Fitting a minibinder to a SnoaL-like domain

The site on this SnoaL-like domain-containing protein from Actinomycetes mixes greasy and aromatic side chains with polar groups and positive charges, spread over helices, strands and loops. A binder has to cover the nonpolar surface while compensating for the water it strips from the polar groups. Here a 63-residue minibinder is varied, and each design is compared with the incumbent, the best design so far. All structures and effects on binding are computed predictions, not measurements.

Target sequence: MSEIIEATELAARRLLIDYTRDMAQSDEDPALIVDRTMTDDVVWVTNGTALTRDQLIAHAAPARKNATDGEMLIDELLVDGSRFAARCRLVAEHRKLGRVSMDWILTGEVAEDGRVRRIHQLTRST

Starting binder and first incumbent: SLEEEIQELLDIIETLAKIFGVDDSVMKEIREAAASLKTDEEKIAYLRRVLRQVIAKYFPFWV

Folding the sequences together gives this model.
């Protein structure tokens, strides 16, 4: 397995598992979490809407306030050079809704420095 | 109280709407739709449905 493929898999897993957990369930400054995970020029599109760095940072507060027990499960992860595709399930408890769950399907690209530079994502409540 | 629950749901929805740049007219429509319902229980059920839709549409991870 090439060093590029290994780095891509690591970056994808850090995004899908560590980033999502740390944004929702830690006390760490969300700006630091975002900046170590993705590039300054990241493109993140979810369900047709481009998200900004400030929006990614800002949503940590309501996530931490309202959700607990969040877990991301990766069902498939495919890597091709610096690009990856993933199929995942996210589950959590929401203090107003109870159990919530969501399917994720996404493609991404990892920059040379090991940070994610591009995500295109579709989600579905389950 | 049920009135407090309604306000908490509205506050959460509005917080997410502001973060993700949802037009203010959408929040106005949500408040008006909730106000048109007869009981607090109906308002809560409606607002929970709205909140699930907002979460599903905009979050790059949970919540």
């Amino acid at each position: 397995m090439s060093e590029i493929i290994e780095a891509t898999e690591l970056a994808a897993r850090r995004l899908l598992i560590d980033y999502t957990r740390d944004m929702a369930q830690s006390d760490e400054d969300p700006a630091l979490i975002v900046d170590r995970t993705m590039t300054d020029d990241v493109v993140w599109v979810t369900n047709g809407t481009a998200l900004t760095r400030d929006q990614l940072i800002a949503h940590a507060a309501p996530a931490r306030k309202n959700a607990t027990d969040g877990e991301m499960l990766i069902d498939e992860l495919l890597v091709d050079g610096s690009r990856f595709a993933a199929r995942c399930r996210l589950v959590a408890e929401h203090r107003k809704l109870g159990r919530v769950s969501m399917d994720w399907i996404l493609t991404g690209e990892v920059a040379e420095d090991g940070r994610v530079r591009r995500i295109h994502q579709l989600t579905r409540s389950t | 109280s049920l009135e407090e629950e309604i306000q908490e749901l509205l506050d959460i929805i509005e917080t997410l709407a502001k973060i993700f740049g949802v037009d203010d007219s959408v929040m106005k429509e949500i408040r008006e739709a909730a106000a048109s319902l007869k009981t607090d229980e109906e308002k809560i059920a409606y607002l929970r449905r709205v909140l699930r839709q907002v979460i599903a549409k905009y979050f790059p991870f949970w919540v």

The mutation that puts tyrosine in place of Leu51, in the binder's third helix, is predicted to compromise affinity for the target. The leucine rests against target Leu97. Tyrosine keeps that contact and adds packing and a hydrogen bond with target His94, so the contacts alone do not explain the loss. The ring may be an awkward fit.

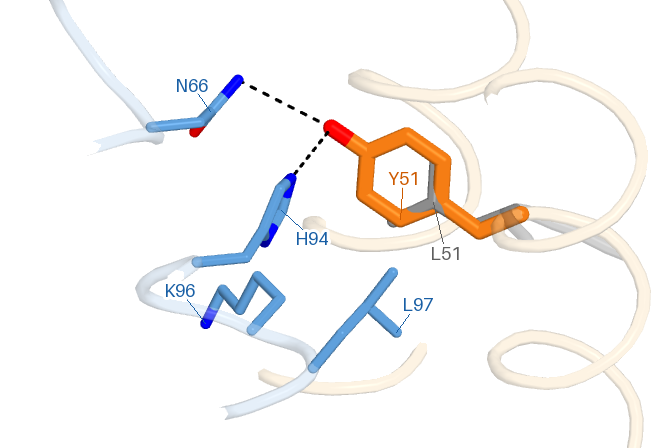
Tyrosine (orange) in place of binder Leu51 (gray), with target Asn66, His94, Lys96 and Leu97 in blue. These views use one predicted model apiece and draw its polar contacts as dashes; the description keeps to bonds found in a majority of the models.

The change to phenylalanine in place of Leu51 greatly hurts predicted binding. This ring also lies against target His94 and Leu97, but has no hydroxyl to make a hydrogen bond. Since phenylalanine is hydrophobic like leucine, shape is a likelier problem than polarity.

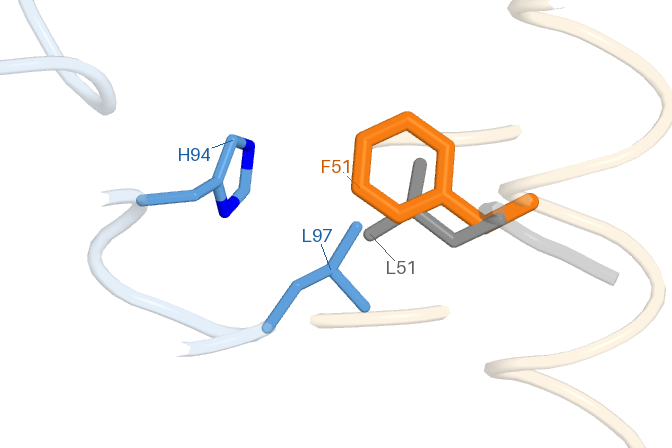
Phenylalanine in place of binder Leu51, beside target His94 and Leu97.

Consider tryptophan in place of Leu51, which is expected to worsen binding sharply. No reliable bound structure emerges, so the fate of the contact with target Leu97 is unknown. All three aromatic residues lose to leucine, suggesting that the space suits a smaller, aliphatic side chain. The binder keeps Leu51.

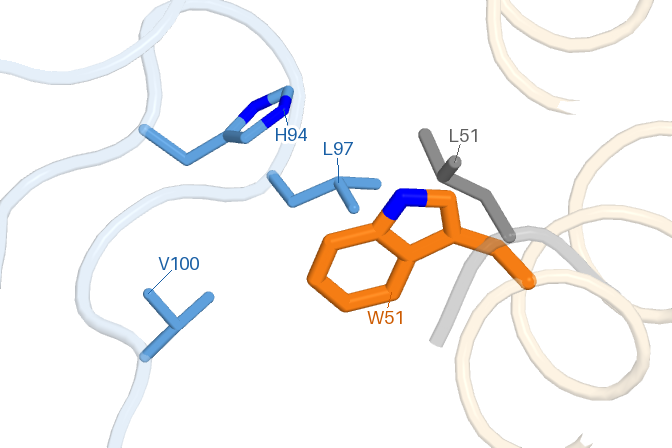
Tryptophan in place of binder Leu51, with target His94, Leu97 and Val100.

Consider glutamine in place of Leu9 together with histidine in place of Ile19, both in the binder's first helix. Relative to the incumbent, predicted affinity is greatly lowered. Leu9 ordinarily touches target Lys96, while Ile19 covers target Gln55, Ala58 and Pro62. The variant cannot be placed on the target with confidence. Making these nonpolar contacts more polar may be costly, but neither mutation can be blamed alone.

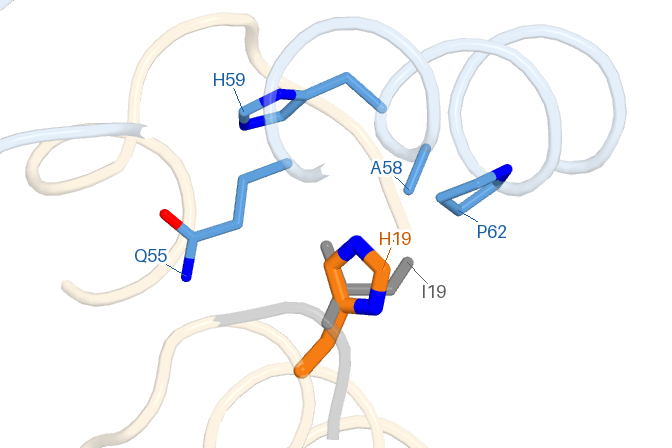
Histidine in place of binder Ile19, with target Gln55, Ala58, His59 and Pro62.

The binder with tryptophan in place of Arg48, in the third helix, is predicted to underperform the incumbent by a wide margin. Arginine hydrogen-bonds to the backbone of target Lys96 and leans on target Leu97. With tryptophan the binding arrangement is uncertain, perhaps because a bulky indole cannot follow this target loop as a flexible chain can.

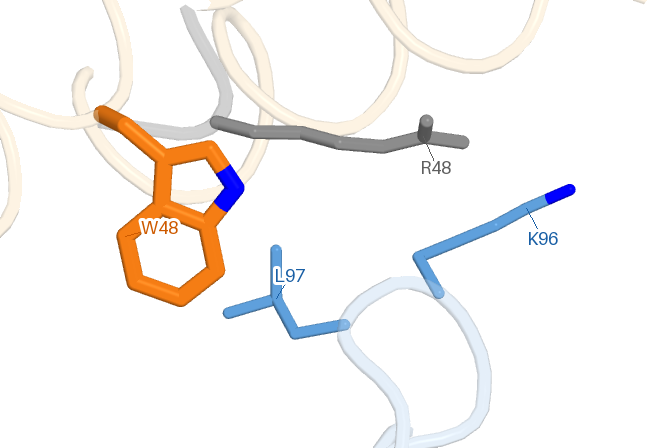
Tryptophan in place of binder Arg48, with target Lys96 and Leu97.

Relative to the incumbent, tyrosine in place of Arg48 seems to disfavor complex formation in the model. Tyrosine preserves the hydrogen bond and packs against target Lys96 and Leu97, while farther off binder Phe61 trades target Trp104 for Leu90. Both aromatic replacements give up flexibility and positive charge, and either property could matter. Arg48 stays in the incumbent.

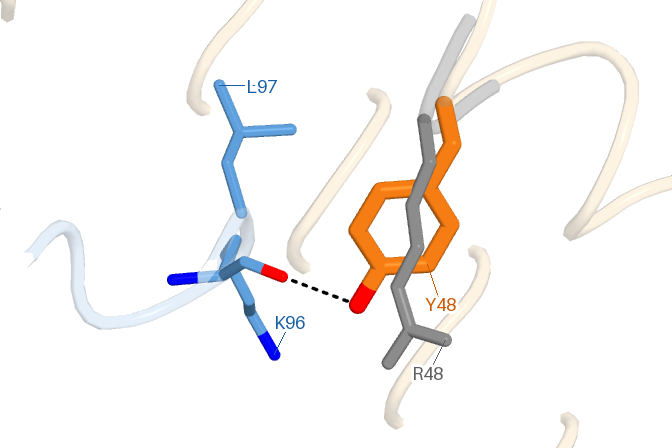
Tyrosine in place of binder Arg48, beside target Lys96 and Leu97.

The mutation to tryptophan in place of Ile19 compromises computed affinity. The binder's backbone still hydrogen-bonds to target Gln55, but the side chain stops packing against target Gln55 and Ala58, retaining only Pro62. Compact, branched isoleucine appears to sit better along this helical surface than the larger ring, and it is kept.

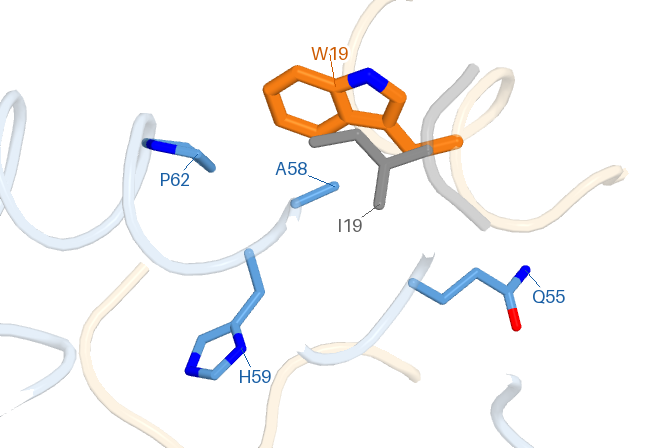
Tryptophan in place of binder Ile19, with target Gln55, Ala58, His59 and Pro62.

The change to methionine in place of Ile55, in the binder's third helix, is about neutral for predicted binding. Isoleucine only grazes target His94, Leu97 and Met102, whereas the longer methionine settles against His94 and Leu97. The cost of ordering a flexible chain may cancel the closer packing. The incumbent stands.

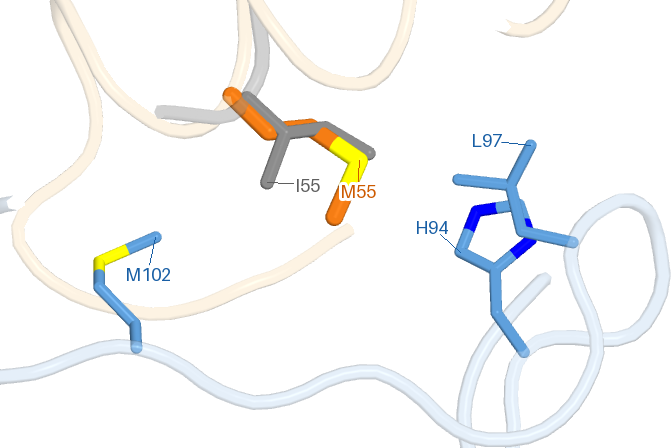
Methionine in place of binder Ile55, near target His94, Leu97 and Met102.

Consider glycine in place of Glu8, in the binder's first helix, which tends to leave modelled binding alone. Glutamate forms salt bridges with target Arg95 and Lys96, and glycine gives these up, scarcely reaching Lys96. Such bridges may be worth little on balance, since water also solvates the separate charges well. Glu8 is retained.

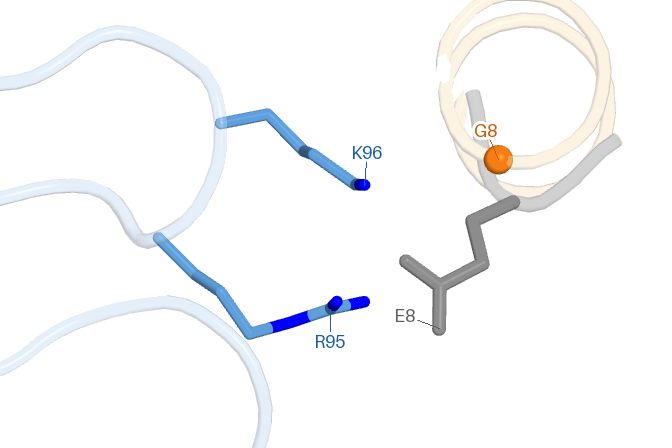
Glycine in place of binder Glu8, with target Arg95 and Lys96.

Consider arginine in place of Glu8. Relative to the incumbent, the computed affinity of this binder is lowered drastically, and no dependable complex is obtained. Because glycine is tolerated, the lost salt bridges are an unlikely explanation. More plausibly, the new positive charge repels target Arg95 and Lys96. Reversing a charge can cost much more than removing it.

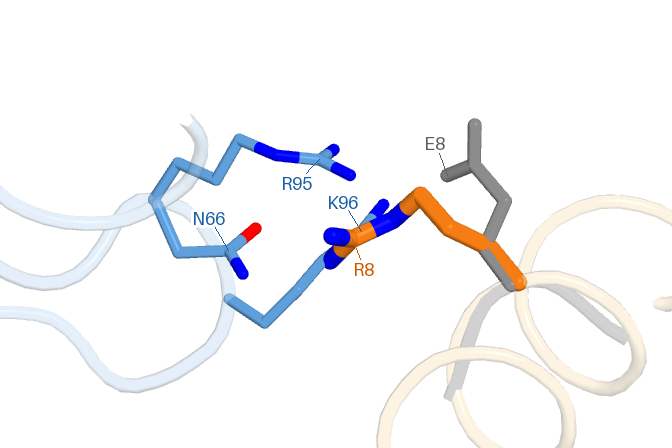
Arginine in place of binder Glu8, laid onto the incumbent's pose, with target Asn66, Arg95 and Lys96.

The binder with lysine in place of Arg48 and valine in place of Ala56, both in the third helix, is predicted to outbind the incumbent. Lysine reproduces arginine's hydrogen bond to the target Lys96 backbone and its contact with target Leu97. Valine keeps alanine's backbone hydrogen bonds to target Asn47 and Thr123, and adds packing along the target strand at Thr123, Arg124 and Ser125. That packing could contribute, but the two mutations are not tested separately. Both pass into the new incumbent.

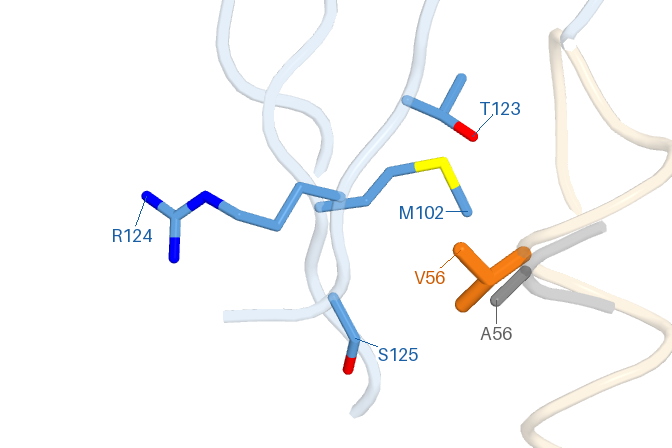
Valine in place of binder Ala56, with target Met102, Thr123, Arg124 and Ser125.

Relative to this incumbent, lysine in place of Phe61, in the binder's C-terminal loop, seems to disfavor the modelled complex. Phenylalanine sits among target Tyr19, Thr20, Met23 and His59, and lysine reaches all but Tyr19. Its hydrocarbon stem can pack here, but its charge is probably poorly compensated in these largely nonpolar surroundings.

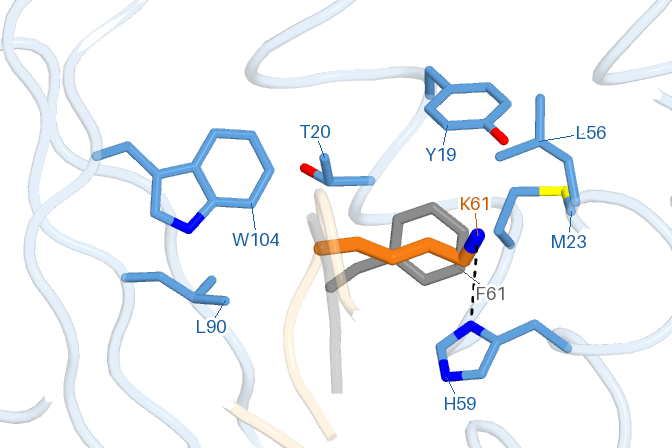
Lysine in place of binder Phe61, with target Tyr19, Thr20, Met23 and His59.

The mutation to methionine in place of Pro60, next door in the binder's loop, spares predicted affinity. Both residues lie against target Trp44, so the longer chain finds no new partner. Proline stays.

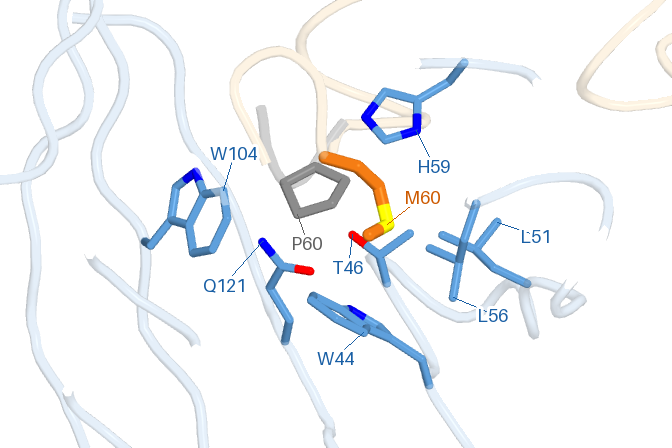
Methionine in place of binder Pro60, with target Trp44, Leu51, Leu56 and Trp104.

The change to valine in place of Pro60 is likewise about neutral for computed binding. Valine loses the contact with target Trp44 and holds no other consistently, which suggests that this particular contact contributes little. The incumbent is unchanged.

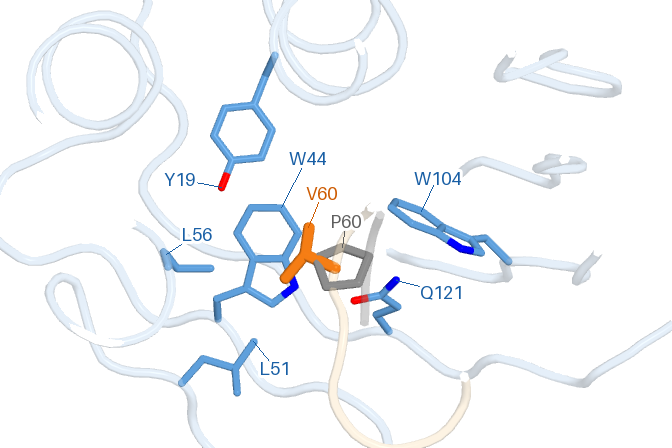
Valine in place of binder Pro60, with target Tyr19, Trp44, Leu56 and Gln121.

Consider methionine in place of Val56, which is expected to leave binding much as it is. It keeps valine's backbone hydrogen bonds and its packing along target Thr123 to Ser125, and also reaches target Met102. Valine may already cover the useful part of this surface, and it remains in the binder.

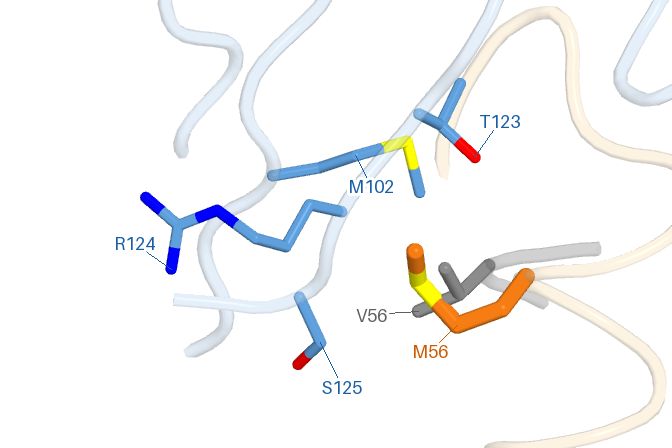
Methionine in place of binder Val56, with target Met102, Thr123, Arg124 and Ser125.

Consider methionine in place of Phe61. Relative to the incumbent, the predicted affinity of this binder is raised. Methionine keeps target Thr20, Met23 and His59, gives up Tyr19 and gains Ala60 and Ala63. Its neighbors adjust too: binder Pro60 picks up target Leu56 and His59, and binder Trp62 exchanges target Ala92 for Arg21. Taken with the lysine result, this suggests a pocket that suits a flexible chain provided it is uncharged. Met61 is carried forward.

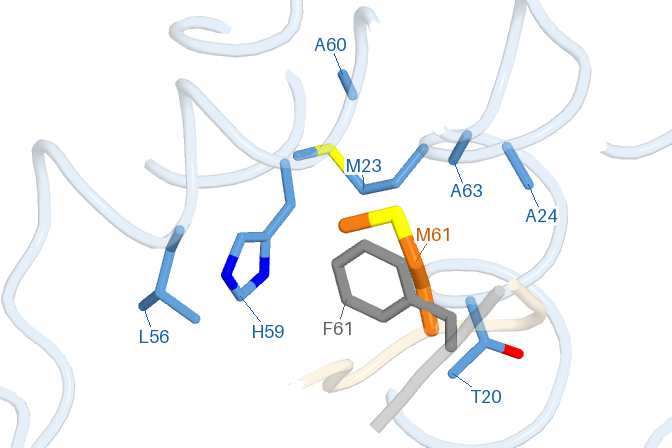
Methionine in place of binder Phe61, with target Thr20, Met23, His59, Ala60 and Ala63.

The binder with tyrosine in place of Val63, its C-terminal residue, is predicted to underperform the incumbent. Valine touches target Ala67, His94 and Val100. Tyrosine keeps target Ala67 and gains Ala63 but leaves the strand residues, while binder Met61 loses target Ala63 and binder Pro60 loses target His59. The large ring may displace its neighbors. Val63 stays.

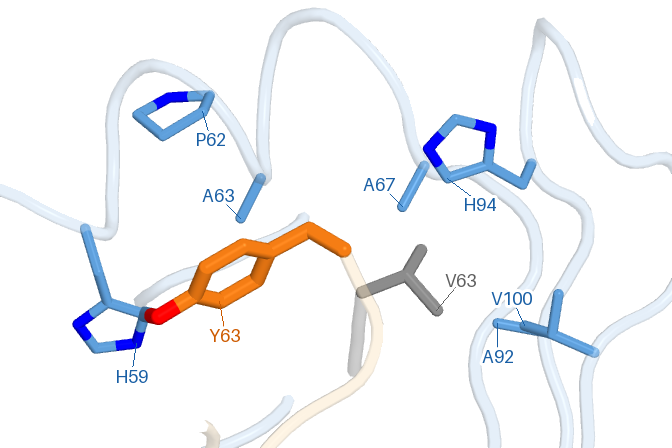
Tyrosine in place of binder Val63, with target Ala63, Ala67, His94 and Val100.

Relative to the incumbent, leucine in place of Lys57, at the end of the binder's third helix, seems to leave predicted complex formation unaffected. The hydrogen bond to target Asn47 comes from the binder's backbone and survives the swap. Leucine adds packing against that asparagine to no clear benefit, so lysine remains.

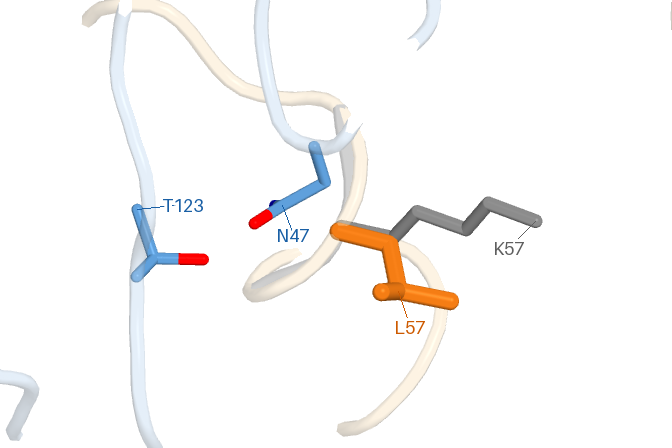
Leucine in place of binder Lys57, beside target Asn47 and Thr123.

The mutation to alanine in place of Phe59, in the binder's C-terminal loop, boosts predicted affinity. In the incumbent, phenylalanine merely brushes target Trp104. Alanine tucks against target Met102, and binder Val63 trades target Val100 for Asn66. Removing a large ring that makes little contact may let the loop seat more comfortably. Ala59 is adopted.

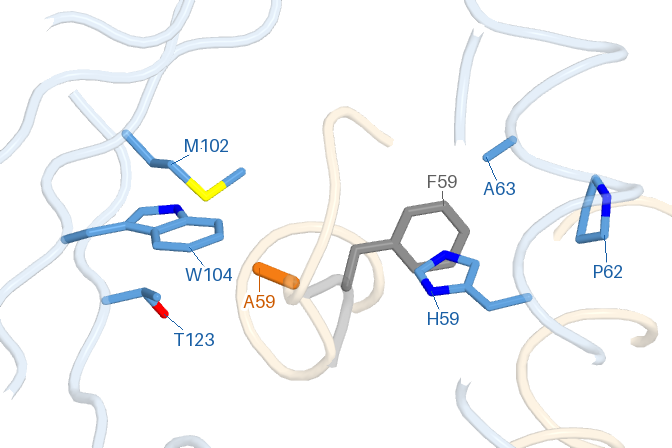
Alanine in place of binder Phe59, with target His59, Met102 and Trp104.

The best design overall combines Lys48, Val56, Ala59 and Met61. It is predicted to bind far better than the starting binder, and its interface is modelled with confidence.

Final sequence: SLEEEIQELLDIIETLAKIFGVDDSVMKEIREAAASLKTDEEKIAYLKRVLRQVIVKYAPMWV

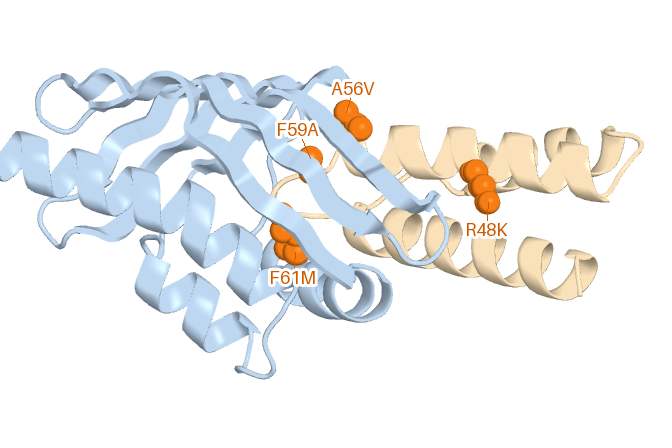
The whole final complex, with the target pale blue, the binder pale orange and the side chains that differ from the start as orange spheres.

The predictions favor a binder whose C-terminal loop fits among the target's helices and strands without excess bulk. That means small alanine at binder position 59, flexible and uncharged methionine at 61 rather than phenylalanine or lysine, and valine rather than tyrosine at 63. Binder Trp62 makes broad contact, including target Thr20, Ala24 and Leu90, though it is never varied.

On the binder's helices, the predictions favor aliphatic side chains: Ile19 against target Gln55, Ala58 and Pro62, Leu51 against target Leu97, and valine or methionine at 56 along target Thr123 to Ser125. Position 48 appears to suit a flexible, basic residue, while 55, 57 and 60 tolerate the replacements tried. The things to avoid are aromatic rings at 48 and 51, tryptophan at 19, the polar pair tried at 9 and 19, and a positive charge at 8, facing target Arg95 and Lys96.